Target, cysteine dioxygenase from a bacterium: MTRYVEMPSFVSALEEMAAHGVDRAGVQSYLEQTLIAPASLDPYVWYRSDRYTRNGIHKSEAFEILVLCWRPGHKAPIHGHEGELCWARVERGRLRFVDYRLVSEQPLVLEPSGPPVDGAVGHVDGPADLHSVENCEQFGESAVTLHVYSRPYPECDIYDLERGERRRVRMTYDTVAEKLES
Starting design, a nanobody: QVQLVESGGGLVQAGGSLRLSCAASGRTEDIQSSGWFRQAPGKEREIVGAIRYITGMTYYADSVRGRVTISRDYAQNTVYLQMNSLKPEDTAVYYCAATPRTRNVDVDVASDYDYWGQGTQVTVSS

Predicted starting complex, target first:
């Protein structure tokens, strides 16, 4: 049974879990049982035309929390998570998740490790490793995901399968909630 | 009707700072967000940054991130763009824009903004 929670309550619940040593299964279960109340989510939803947005909600030593907003056609390429746990919950719309496994580093070869999963509202992807995420054009509506990372990381690798290339990119925010100071 | 008037432009040496102001008048209670766009000669108008009124959340284009700050004075109906560490490539006409819409607005798309000022020139000498 999914219950709606306010964003501040959601953040507090995660920090309380971290303070009491709640493991990854506890975080997973909480994400599966909740959604952010629409009126509490709306203030953090902001789109851009050329790519998905990364909207910083909360950052502590225990967790980094973001809202990502995706117009149809927006895609996060195959990327890793620097050894950190990453969950994504679909708050609005639908997204396609594809998991990959590394087959070879030289030459660089990654293969899908299973079929694509199209997650609608309430779907929890994670804890993720190598994956791509896309708001497929045919889905026809904008999407919003809530992301929880076990620790902030400033950079990650992205992978281009067509070119066989790995590139290191800096993770940035498109917007930052007032309490997230840079 | 909403009217927007920019001020604070001028000539500045590279590495310098400027603060642009955008004063709003008319039916300002309808505004949901404001943005700053710039247009260099021969280039398309591009987003610099924006602020969402209800939350105060700010957006900055990658080319200026870390060097600009948008703030709002609610009592004066004015939005500011503080620009630091200015570079010659920041030379442009800067425009203030605003929109009453909450949905179907991409922060970086100029045609999604309903109200526009006439612009203020910023020139950064090398």
């Amino acid at each position: 049974m999914t219950r709606y929670v306010e964003m501040p309550s959601f953040v507090s619940a995660l920090e309380e879990m971290a303070a009491h040593g709640v493991d990854r299964a506890g975080v997973q279960s909480y994400l599966e049982q909740t959604l952010i109340a629409p009126a509490s989510l709306d203030p953090y939803v902001w789109y851009r035309s050329d790519r998905y947005t990364r909207n910083g909600i909360h950052k502590s030593e225990a967790f980094e929390i973001l809202v990502l907003c995706w117009r149809p056609g927006h895609k996060a390429p195959i990327h890793g998570h620097e050894g950190e746990l990453c969950w994504a919950r679909v708050e609005r719309g639908r997204l396609r998740f594809v998991d990959y496994r590394l087959v070879s580093e030289q030459p660089l070869v990654l293969e899908p490790s299973g079929p694509p999963v199209d997650g609608a509202v309430g779907h929890v992807d994670g804890p993720a490793d190598l994956h791509s995420v896309e708001n497929c054009e045919q889905f026809g509506e904008s999407a919003v995901t809530l992301h929880v990372y076990s620790r902030p990381y400033p950079e990650c690798d992205i992978y281009d399968l067509e070119r066989g290339e790995r590139r290191r990119v800096r993770m940035t925010y498109d917007t930052v909630a007032e309490k997230l100071e840079s | 009707q909403v009217q927007l008037v920019e001020s604070g432009g001028g000539l500045v040496q590279a590495g310098g700072s400027l603060r642009l102001s955008c004063a709003a008048s008319g039916r300002t209670e309808d505004i949901q967000s404001s943005g700053w766009f710039r247009q260099a000669p021969g280039k398309e108008r591009e987003i610099v940054g924006a602020i969402r009124y209800i939350t105060g959340m700010t957006y900055y284009a990658d080319s200026v991130r870390g060097r600009v700050t948008i703030s709002r004075d609610y009592a004066q109906n004015t939005v500011y763009l503080q620009m630091n560490s200015l570079k010659p490539e920041d030379t442009a006409v800067y425009y203030c824009a605003a929109t009453p819409r909450t949905r179907n607005v991409d922060v970086d798309v100029a045609s999604d903004y309903d109200y526009w000022g006439q612009g203020t020139q910023v020139t950064v000498s090398s």

Cysteine dioxygenase is an iron enzyme that oxidizes cysteine. Residue numbers run sequentially along each chain as shown, so the nanobody's do not follow an antibody numbering scheme. Nothing here has been measured in a laboratory: the structures are computed, and each effect is called from a structure prediction model's own rating of the interface.

The modelled site on the target is mostly loop. Its center is the stretch from D42 to R51, where P43, Y44, V45 and W46 offer a largely hydrophobic surface and R48, S49, D50 and R51 a polar, charged one. R71 lies beside it, and a second loop, Y173 to E178, forms the other edge. The binder meets this surface with two loops. In CDR2, A50, R52 and Y59 lie against target W46, T55 touches P43, and M57 sits among Y44, T175, V176 and A177. R52 also hydrogen-bonds to the backbone of V45, and Y59 to R48. In CDR3, D106 forms a salt bridge with R71, V107 pairs backbone to backbone with Y47, and D108 hydrogen-bonds to S49 while sitting near the like-charged D50. The starting design is the first working design.

The first mutant carries V105R and D106Y, neighboring mutations in CDR3, and its predicted binding is unchanged. V105 makes only slight contact with target Y47 and R71; R105 gains a backbone hydrogen bond with Y47. D106 gives up its salt bridge with R71, but Y106 hydrogen-bonds to the same arginine and spreads over Y47, R48 and S49. The tyrosine's larger surface may offset the lost charge pairing. The working design stays as it is.

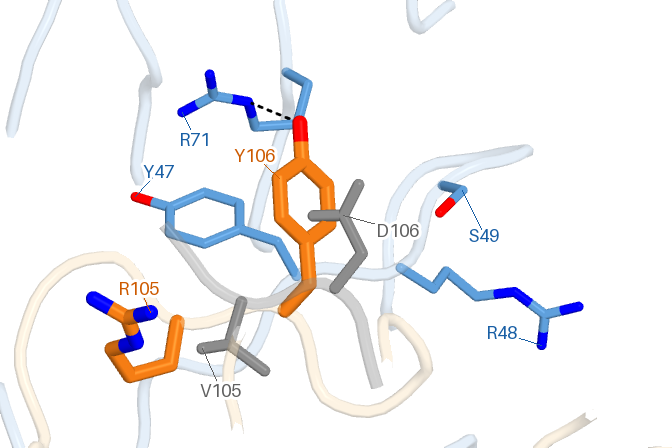
Binder mutations V105R and D106Y beside target residues Y47, R48, S49 and R71, with the old side chains in gray, the new ones in orange and the target in blue. Throughout, dashed lines are the polar contacts of just the one model drawn; the discussion ignores those that don't recur across predictions.

M57W and Y59R, both in CDR2, are predicted to be severely damaging together. In the working design M57 nestles against target Y44, T175, V176 and A177, while Y59 covers W46, D174 and T175 and hydrogen-bonds to R48. The mutant has no reliable predicted placement, so its new contacts cannot be read. One plausible factor is charge, since R59 would put a positive group where Y59 meets the positive R48, but the pair does not show which mutation is responsible. Neither is kept.

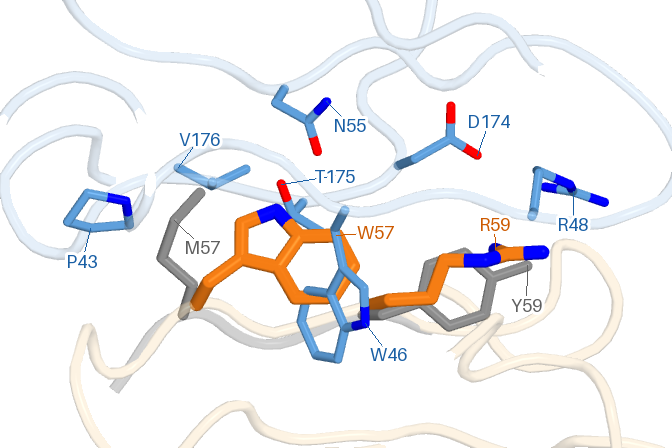
Binder mutations M57W and Y59R laid onto the earlier design's pose, near target residues P43, W46, R48, N55, D174, T175 and V176.

The N104D mutant, changed at a single CDR3 position, comes out ahead in the prediction. N104 only grazes target R71, whereas D104 forms a salt bridge with it. Nearby, V105 gains a backbone hydrogen bond with Y47, and D106 loses its contact with S49. The likely reason is simple: a negative side chain suits a positive arginine better than a neutral one does. N104D joins the working design.

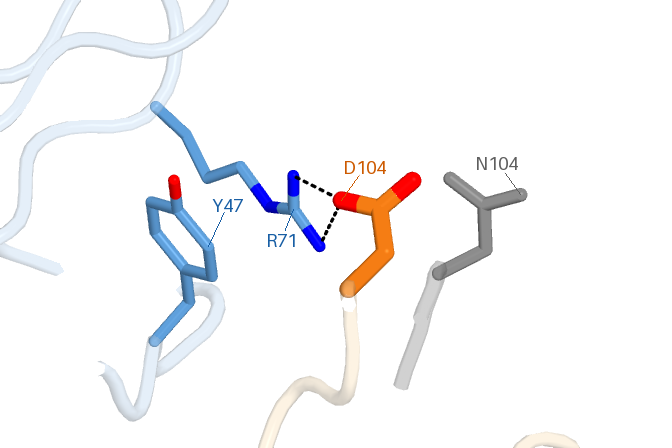
Binder mutation N104D facing target residues Y47 and R71.

Y59N in CDR2 and V107F in CDR3 are tolerated as a pair, with predicted binding about the same. N59 still rests on target W46, D174 and T175, but it leaves R48 and hydrogen-bonds to D174 instead. F107 keeps the contacts of V107 with W46 and R48 and its backbone pairing with Y47. Elsewhere, binder D62 gains a salt bridge with R48. Asparagine is smaller than tyrosine but still polar, which may be why the site accepts it here. The working design does not change.

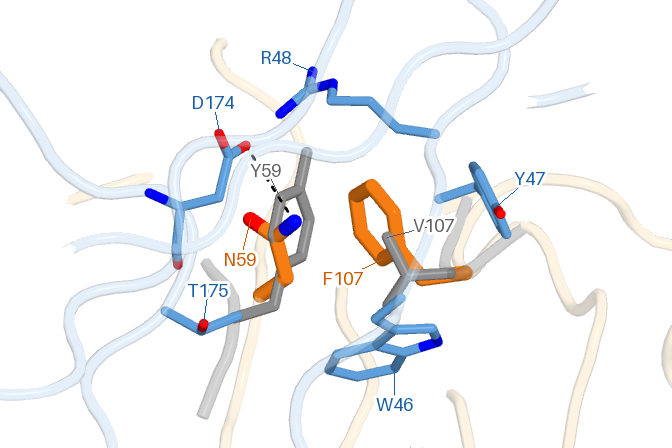
Binder mutations Y59N and V107F near target residues W46, Y47, R48, D174 and T175.

I51E and R52Y, side by side in CDR2, leave predicted binding far lower. Position 51 makes only light contact with target W46 before and after. R52 hydrogen-bonds to the backbone of D42 and V45 while lying over P43 and W46; Y52 keeps the surface contact and loses both hydrogen bonds. V105 also loses its backbone bond with Y47. The missing bonds at position 52 may matter, but so may the new charge at 51, and this mutant cannot separate them. Both mutations are dropped.

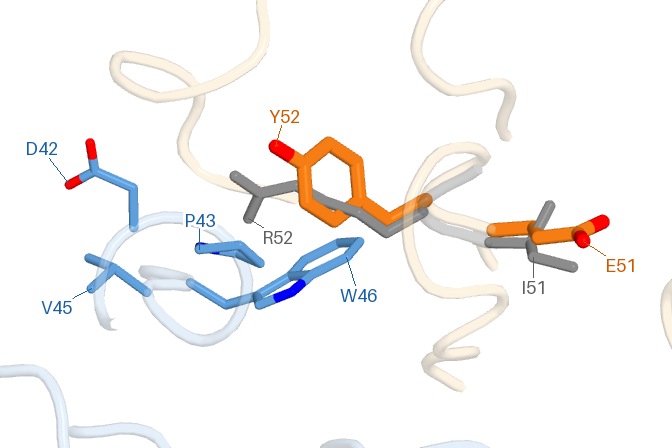
Binder mutations I51E and R52Y near target residues D42, P43, V45 and W46.

T55I in CDR2 and V107T in CDR3 make a mutant that falls far behind in the prediction. I55 touches target P43 and Y44 just as T55 does. T107 keeps the backbone pairing with Y47 and adds a side-chain hydrogen bond to that residue's backbone, but it no longer reaches R48. R52 also loses P43, and V105 its backbone bond with Y47. Threonine is more polar than valine, which may suit the spot beside W46 less well, yet the contacts do not fully explain so large a drop, and either mutation could be to blame. The working design is retained.

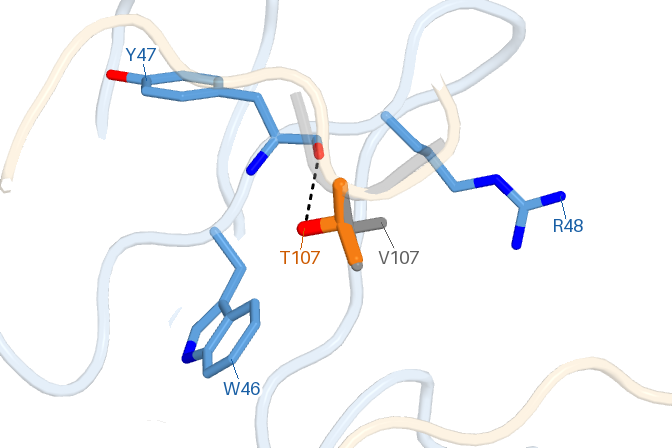
Binder mutation V107T near target residues W46, Y47 and R48.

With I54E and T58K, two CDR2 mutations made together, predicted binding is improved. E54 rests on target P43 as I54 does. K58, like T58, makes only slight contact with D174, T175 and V176, and it loses a faint touch on W46. The listed contacts therefore do not account for the gain. Lysine's positive charge near the acidic D174 may help, but nothing here separates the two mutations. Both enter the working design, alongside N104D.

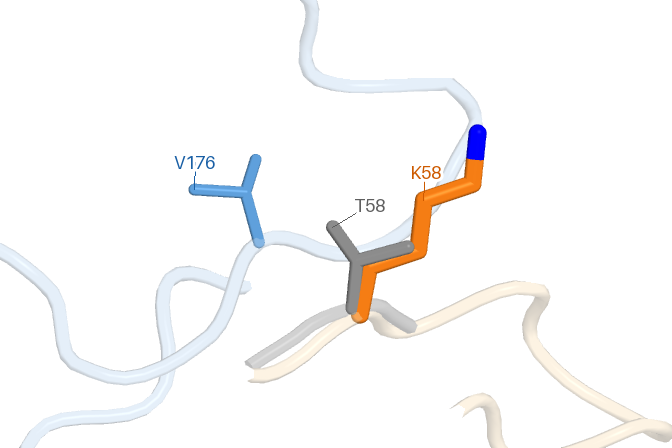
Binder mutation T58K near target residue V176.

G56S in CDR2 and D108H in CDR3 are together predicted to be strongly damaging. S56 gains a hydrogen bond and closer contact with target E178, where G56 has only a light touch. H108 keeps a hydrogen bond to the backbone of S49 but loses the one to its side chain, along with the surface contact there; the like-charge proximity to D50 also disappears. Further off, T55 loses its backbone bond with E178, M57 leaves W46, and Y59 no longer lies against R48. Replacing an acid beside the positive R48 is a plausible cause, though the pair leaves it unproven. Neither mutation is carried forward.

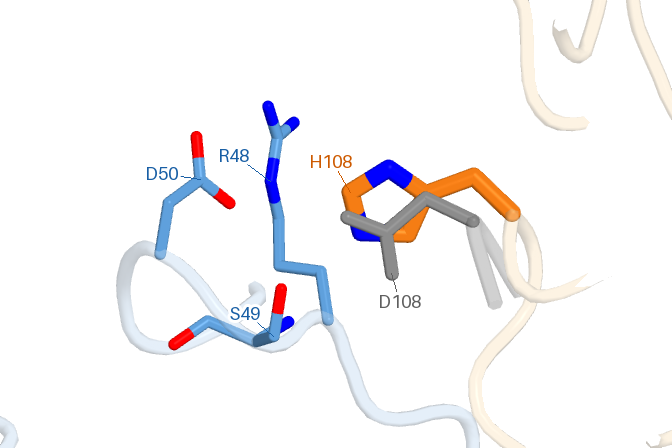
Binder mutation D108H near target residues R48, S49 and D50.

The Y59L mutant tests position 59 alone, and its predicted binding is greatly reduced. L59 still covers target W46, D174 and T175, but both the hydrogen bond to R48 and the contact with that residue are gone. The disturbance extends into CDR3: R103 leaves D42, D104 loses its salt bridge with R71, and V105 leaves W46. Leucine has no polar group to offer this mixed surface, a likely handicap, since polar N59 is accepted alongside V107F. Y59 stays in the working design.

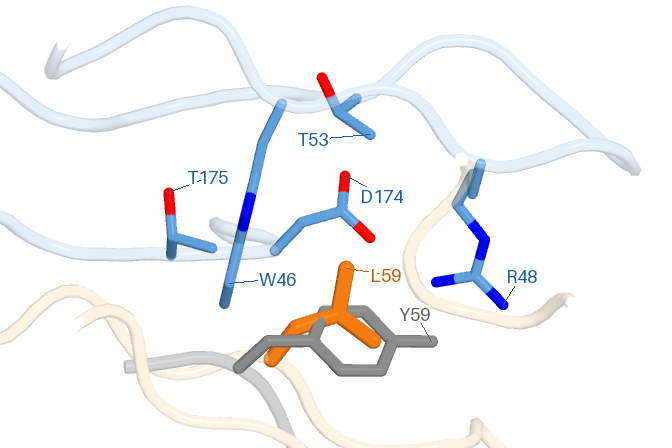
Binder mutation Y59L near target residues W46, R48, T53, D174 and T175.

D104F and D108S, both in CDR3, put the mutant far behind the working design in the prediction. D104 holds the salt bridge with target R71, and D108 lies against R48 and S49 with hydrogen bonds to the latter. No trustworthy pose emerges for the mutant, so what replaces these contacts is unknown. Both mutations remove a negative charge from a region near target arginines, which fits the result, but their shares cannot be divided. The two aspartates remain.

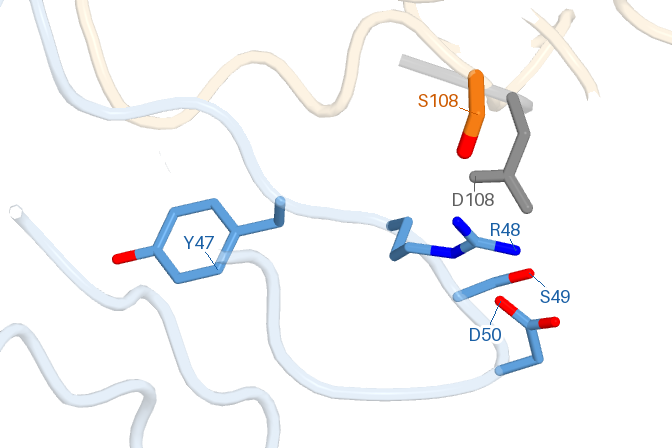
Binder mutation D108S laid onto the earlier design's pose, near target residues Y47, R48, S49 and D50.

Y113P, near the end of CDR3, is predicted to be tolerated, with no real change. Y113 makes only slight contact with target W46, and P113 has no lasting contact at all. Some neighbors rearrange: Y59 loses its hydrogen bond to R48, while D62 gains a salt bridge with that arginine and K58 reaches E181. With so little contact at 113 to begin with, a small effect is unsurprising. The working design stands.

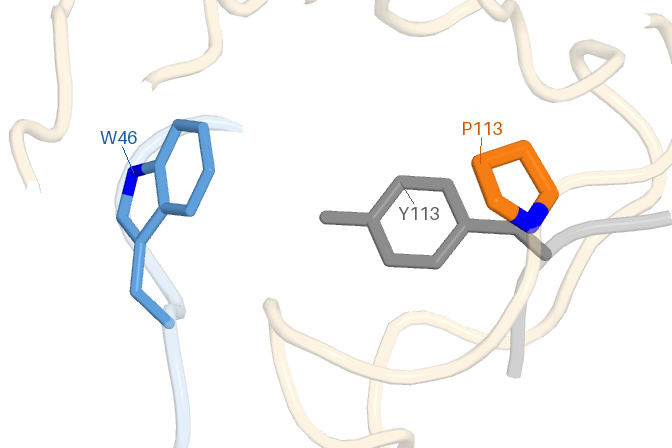
Binder mutation Y113P near target residue W46.

R52H in CDR2 and Y113R in CDR3 give a mutant with reduced predicted binding, a plain loss. H52 still lies on target P43 and W46 but loses the hydrogen bonds to the backbone of D42 and V45. R113 makes no steady contact. E54 also leaves P43, T55 loses its backbone bond with E178, and Y59 leaves W46. Histidine's shorter reach is a reasonable explanation, although a contribution from R113 cannot be excluded. Neither mutation is adopted.

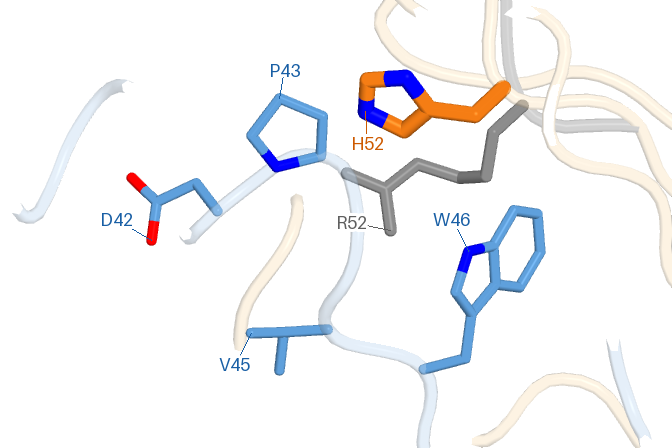
Binder mutation R52H near target residues D42, P43, V45 and W46.

For the I51L mutant, predicted binding is unchanged. The leucine has the same light contact with target W46 as the isoleucine, and nothing else shifts. The two side chains are alike in size and both hydrophobic, so a neutral swap is easy to rationalize. I51 is retained.

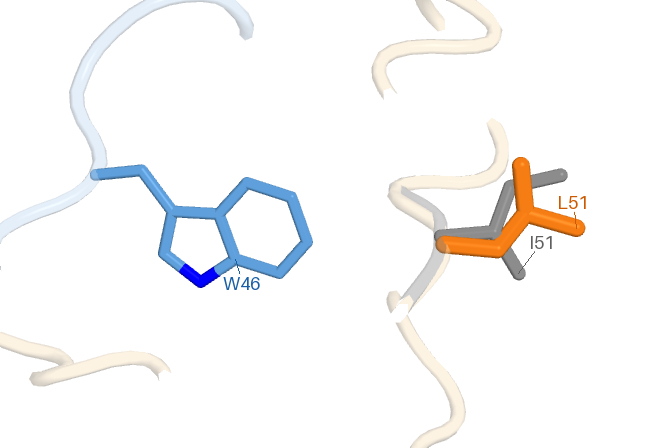
Binder mutation I51L near target residue W46.

R52K and G56P, both in CDR2, come out level with the working design. K52 lies on target P43 and W46 and keeps the hydrogen bond to the backbone of D42, losing only the one to V45. P56 gains a backbone hydrogen bond with E178 as T55 loses its own, and K58 gains one with V176. Lysine is long and positive like arginine, which probably lets it stand in. Neither mutation replaces the current residue.

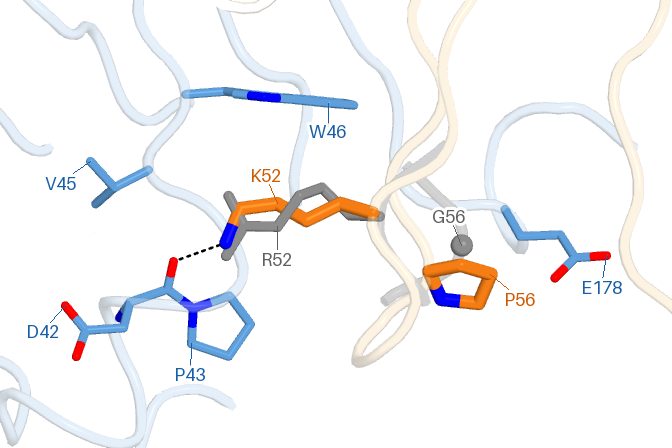
Binder mutations R52K and G56P near target residues D42, P43, V45, W46 and E178.

R103Y, at the start of CDR3, also leaves predicted binding about the same. R103 forms a salt bridge with target D42 but sits near the like-charged R92. Y103 gives up that salt bridge, still touches D42 and adds contact with V45. Losing an attraction and a repulsion at once, while gaining aromatic surface, may roughly balance. R103 remains.

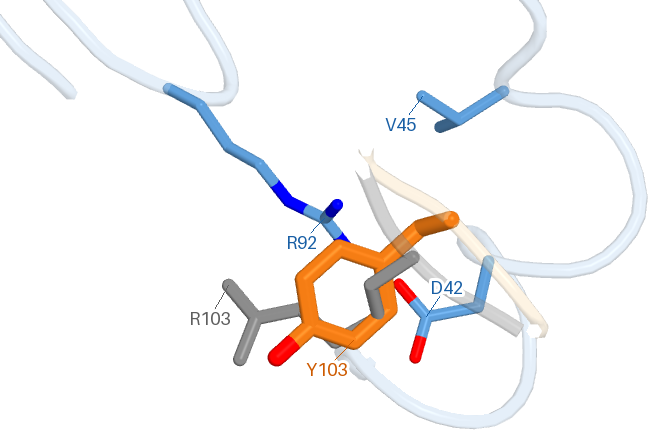
Binder mutation R103Y near target residues D42, V45 and R92.

The R52I mutant isolates position 52, and the mutation is predicted to be highly damaging. I52 still touches target W46, but the contact with P43 and both hydrogen bonds to the backbone of D42 and V45 are lost. A50 also leaves W46, and T55 loses Y44 and its backbone bond with E178. Isoleucine is nonpolar and cannot replace the arginine's hydrogen bonds, the likeliest reason for the fall. R52 stays.

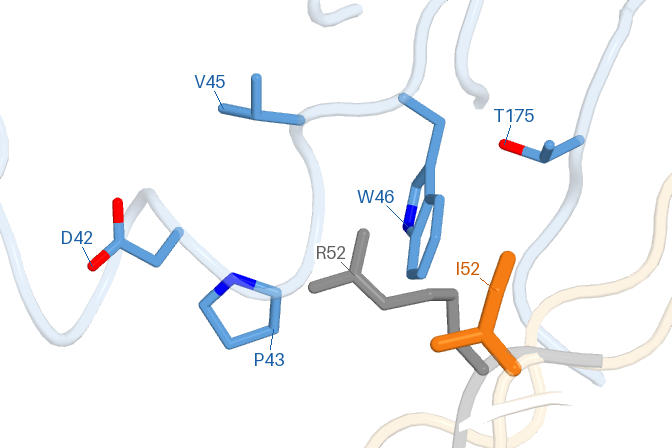
Binder mutation R52I near target residues D42, P43, V45, W46 and T175.

I51Q and Y59L, both in CDR2, are severely damaging in combination, according to the prediction. Q51 has the same faint contact with target W46 as I51. L59 again covers W46, D174 and T175 without reaching R48, and T55 loses both Y44 and its backbone bond with E178. Y59L is also highly damaging when made alone, so it may explain this result by itself, and the effect of I51Q remains unknown. The working design is unchanged.

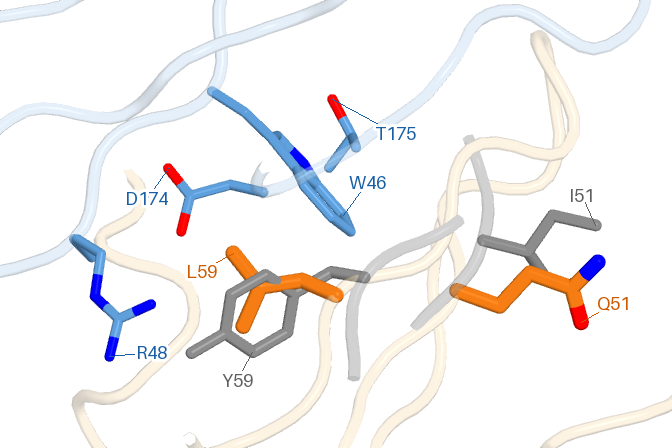
Binder mutations I51Q and Y59L near target residues W46, R48, D174 and T175.

The overall best is therefore the starting design with N104D, I54E and T58K, and its predicted binding is far better than that of the start. In its confidently modelled interface, D104 and D106 both form salt bridges with target R71, R103 pairs with D42, and V105 and V107 both bond backbone to backbone with Y47.

Final design: QVQLVESGGGLVQAGGSLRLSCAASGRTEDIQSSGWFRQAPGKEREIVGAIRYETGMKYYADSVRGRVTISRDYAQNTVYLQMNSLKPEDTAVYYCAATPRTRDVDVDVASDYDYWGQGTQVTVSS

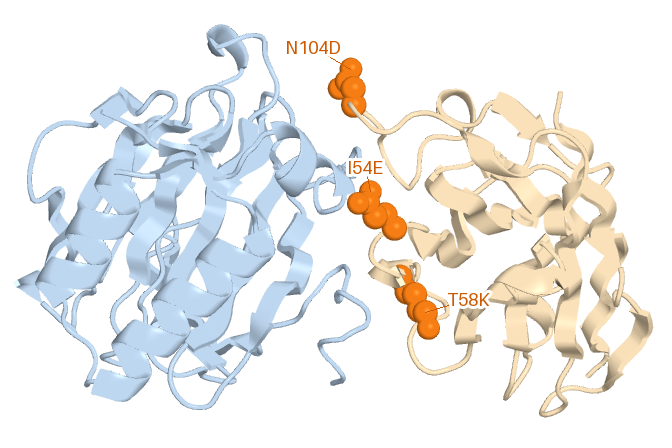
The whole final complex, with the target in pale blue, the binder in pale orange and the side chains that differ from the start as orange spheres.

Taken together, the predictions favor a binder that covers target W46 and its neighbors while matching the charged residues around them. At position 52, they favor a long, positive side chain that hydrogen-bonds to the target backbone near D42: isoleucine alone is highly damaging, mutants with tyrosine or histidine also lose, and lysine is tolerated alongside G56P. At 59, tyrosine serves well and leucine does not; asparagine is acceptable, at least beside V107F, while arginine is suspect only through a paired mutant.

In CDR3, a negative residue at 104 is favored opposite R71, with N104D the clearest single gain. Aspartate at 108 looks worth keeping next to R48 and S49, though both mutants that replace it carry a second mutation. At 107, valine is a safe choice and phenylalanine appears acceptable, while threonine is in doubt. The gain from E54 and K58 belongs to the pair until each is tested alone.

Other positions look more forgiving. Leucine can replace isoleucine at 51, tyrosine can replace arginine at 103, and proline can replace tyrosine at 113, all without a predicted cost. What the predictions most clearly advise against is a purely hydrophobic side chain at 52 or 59: there, touching W46 is not enough without polar chemistry to go with it.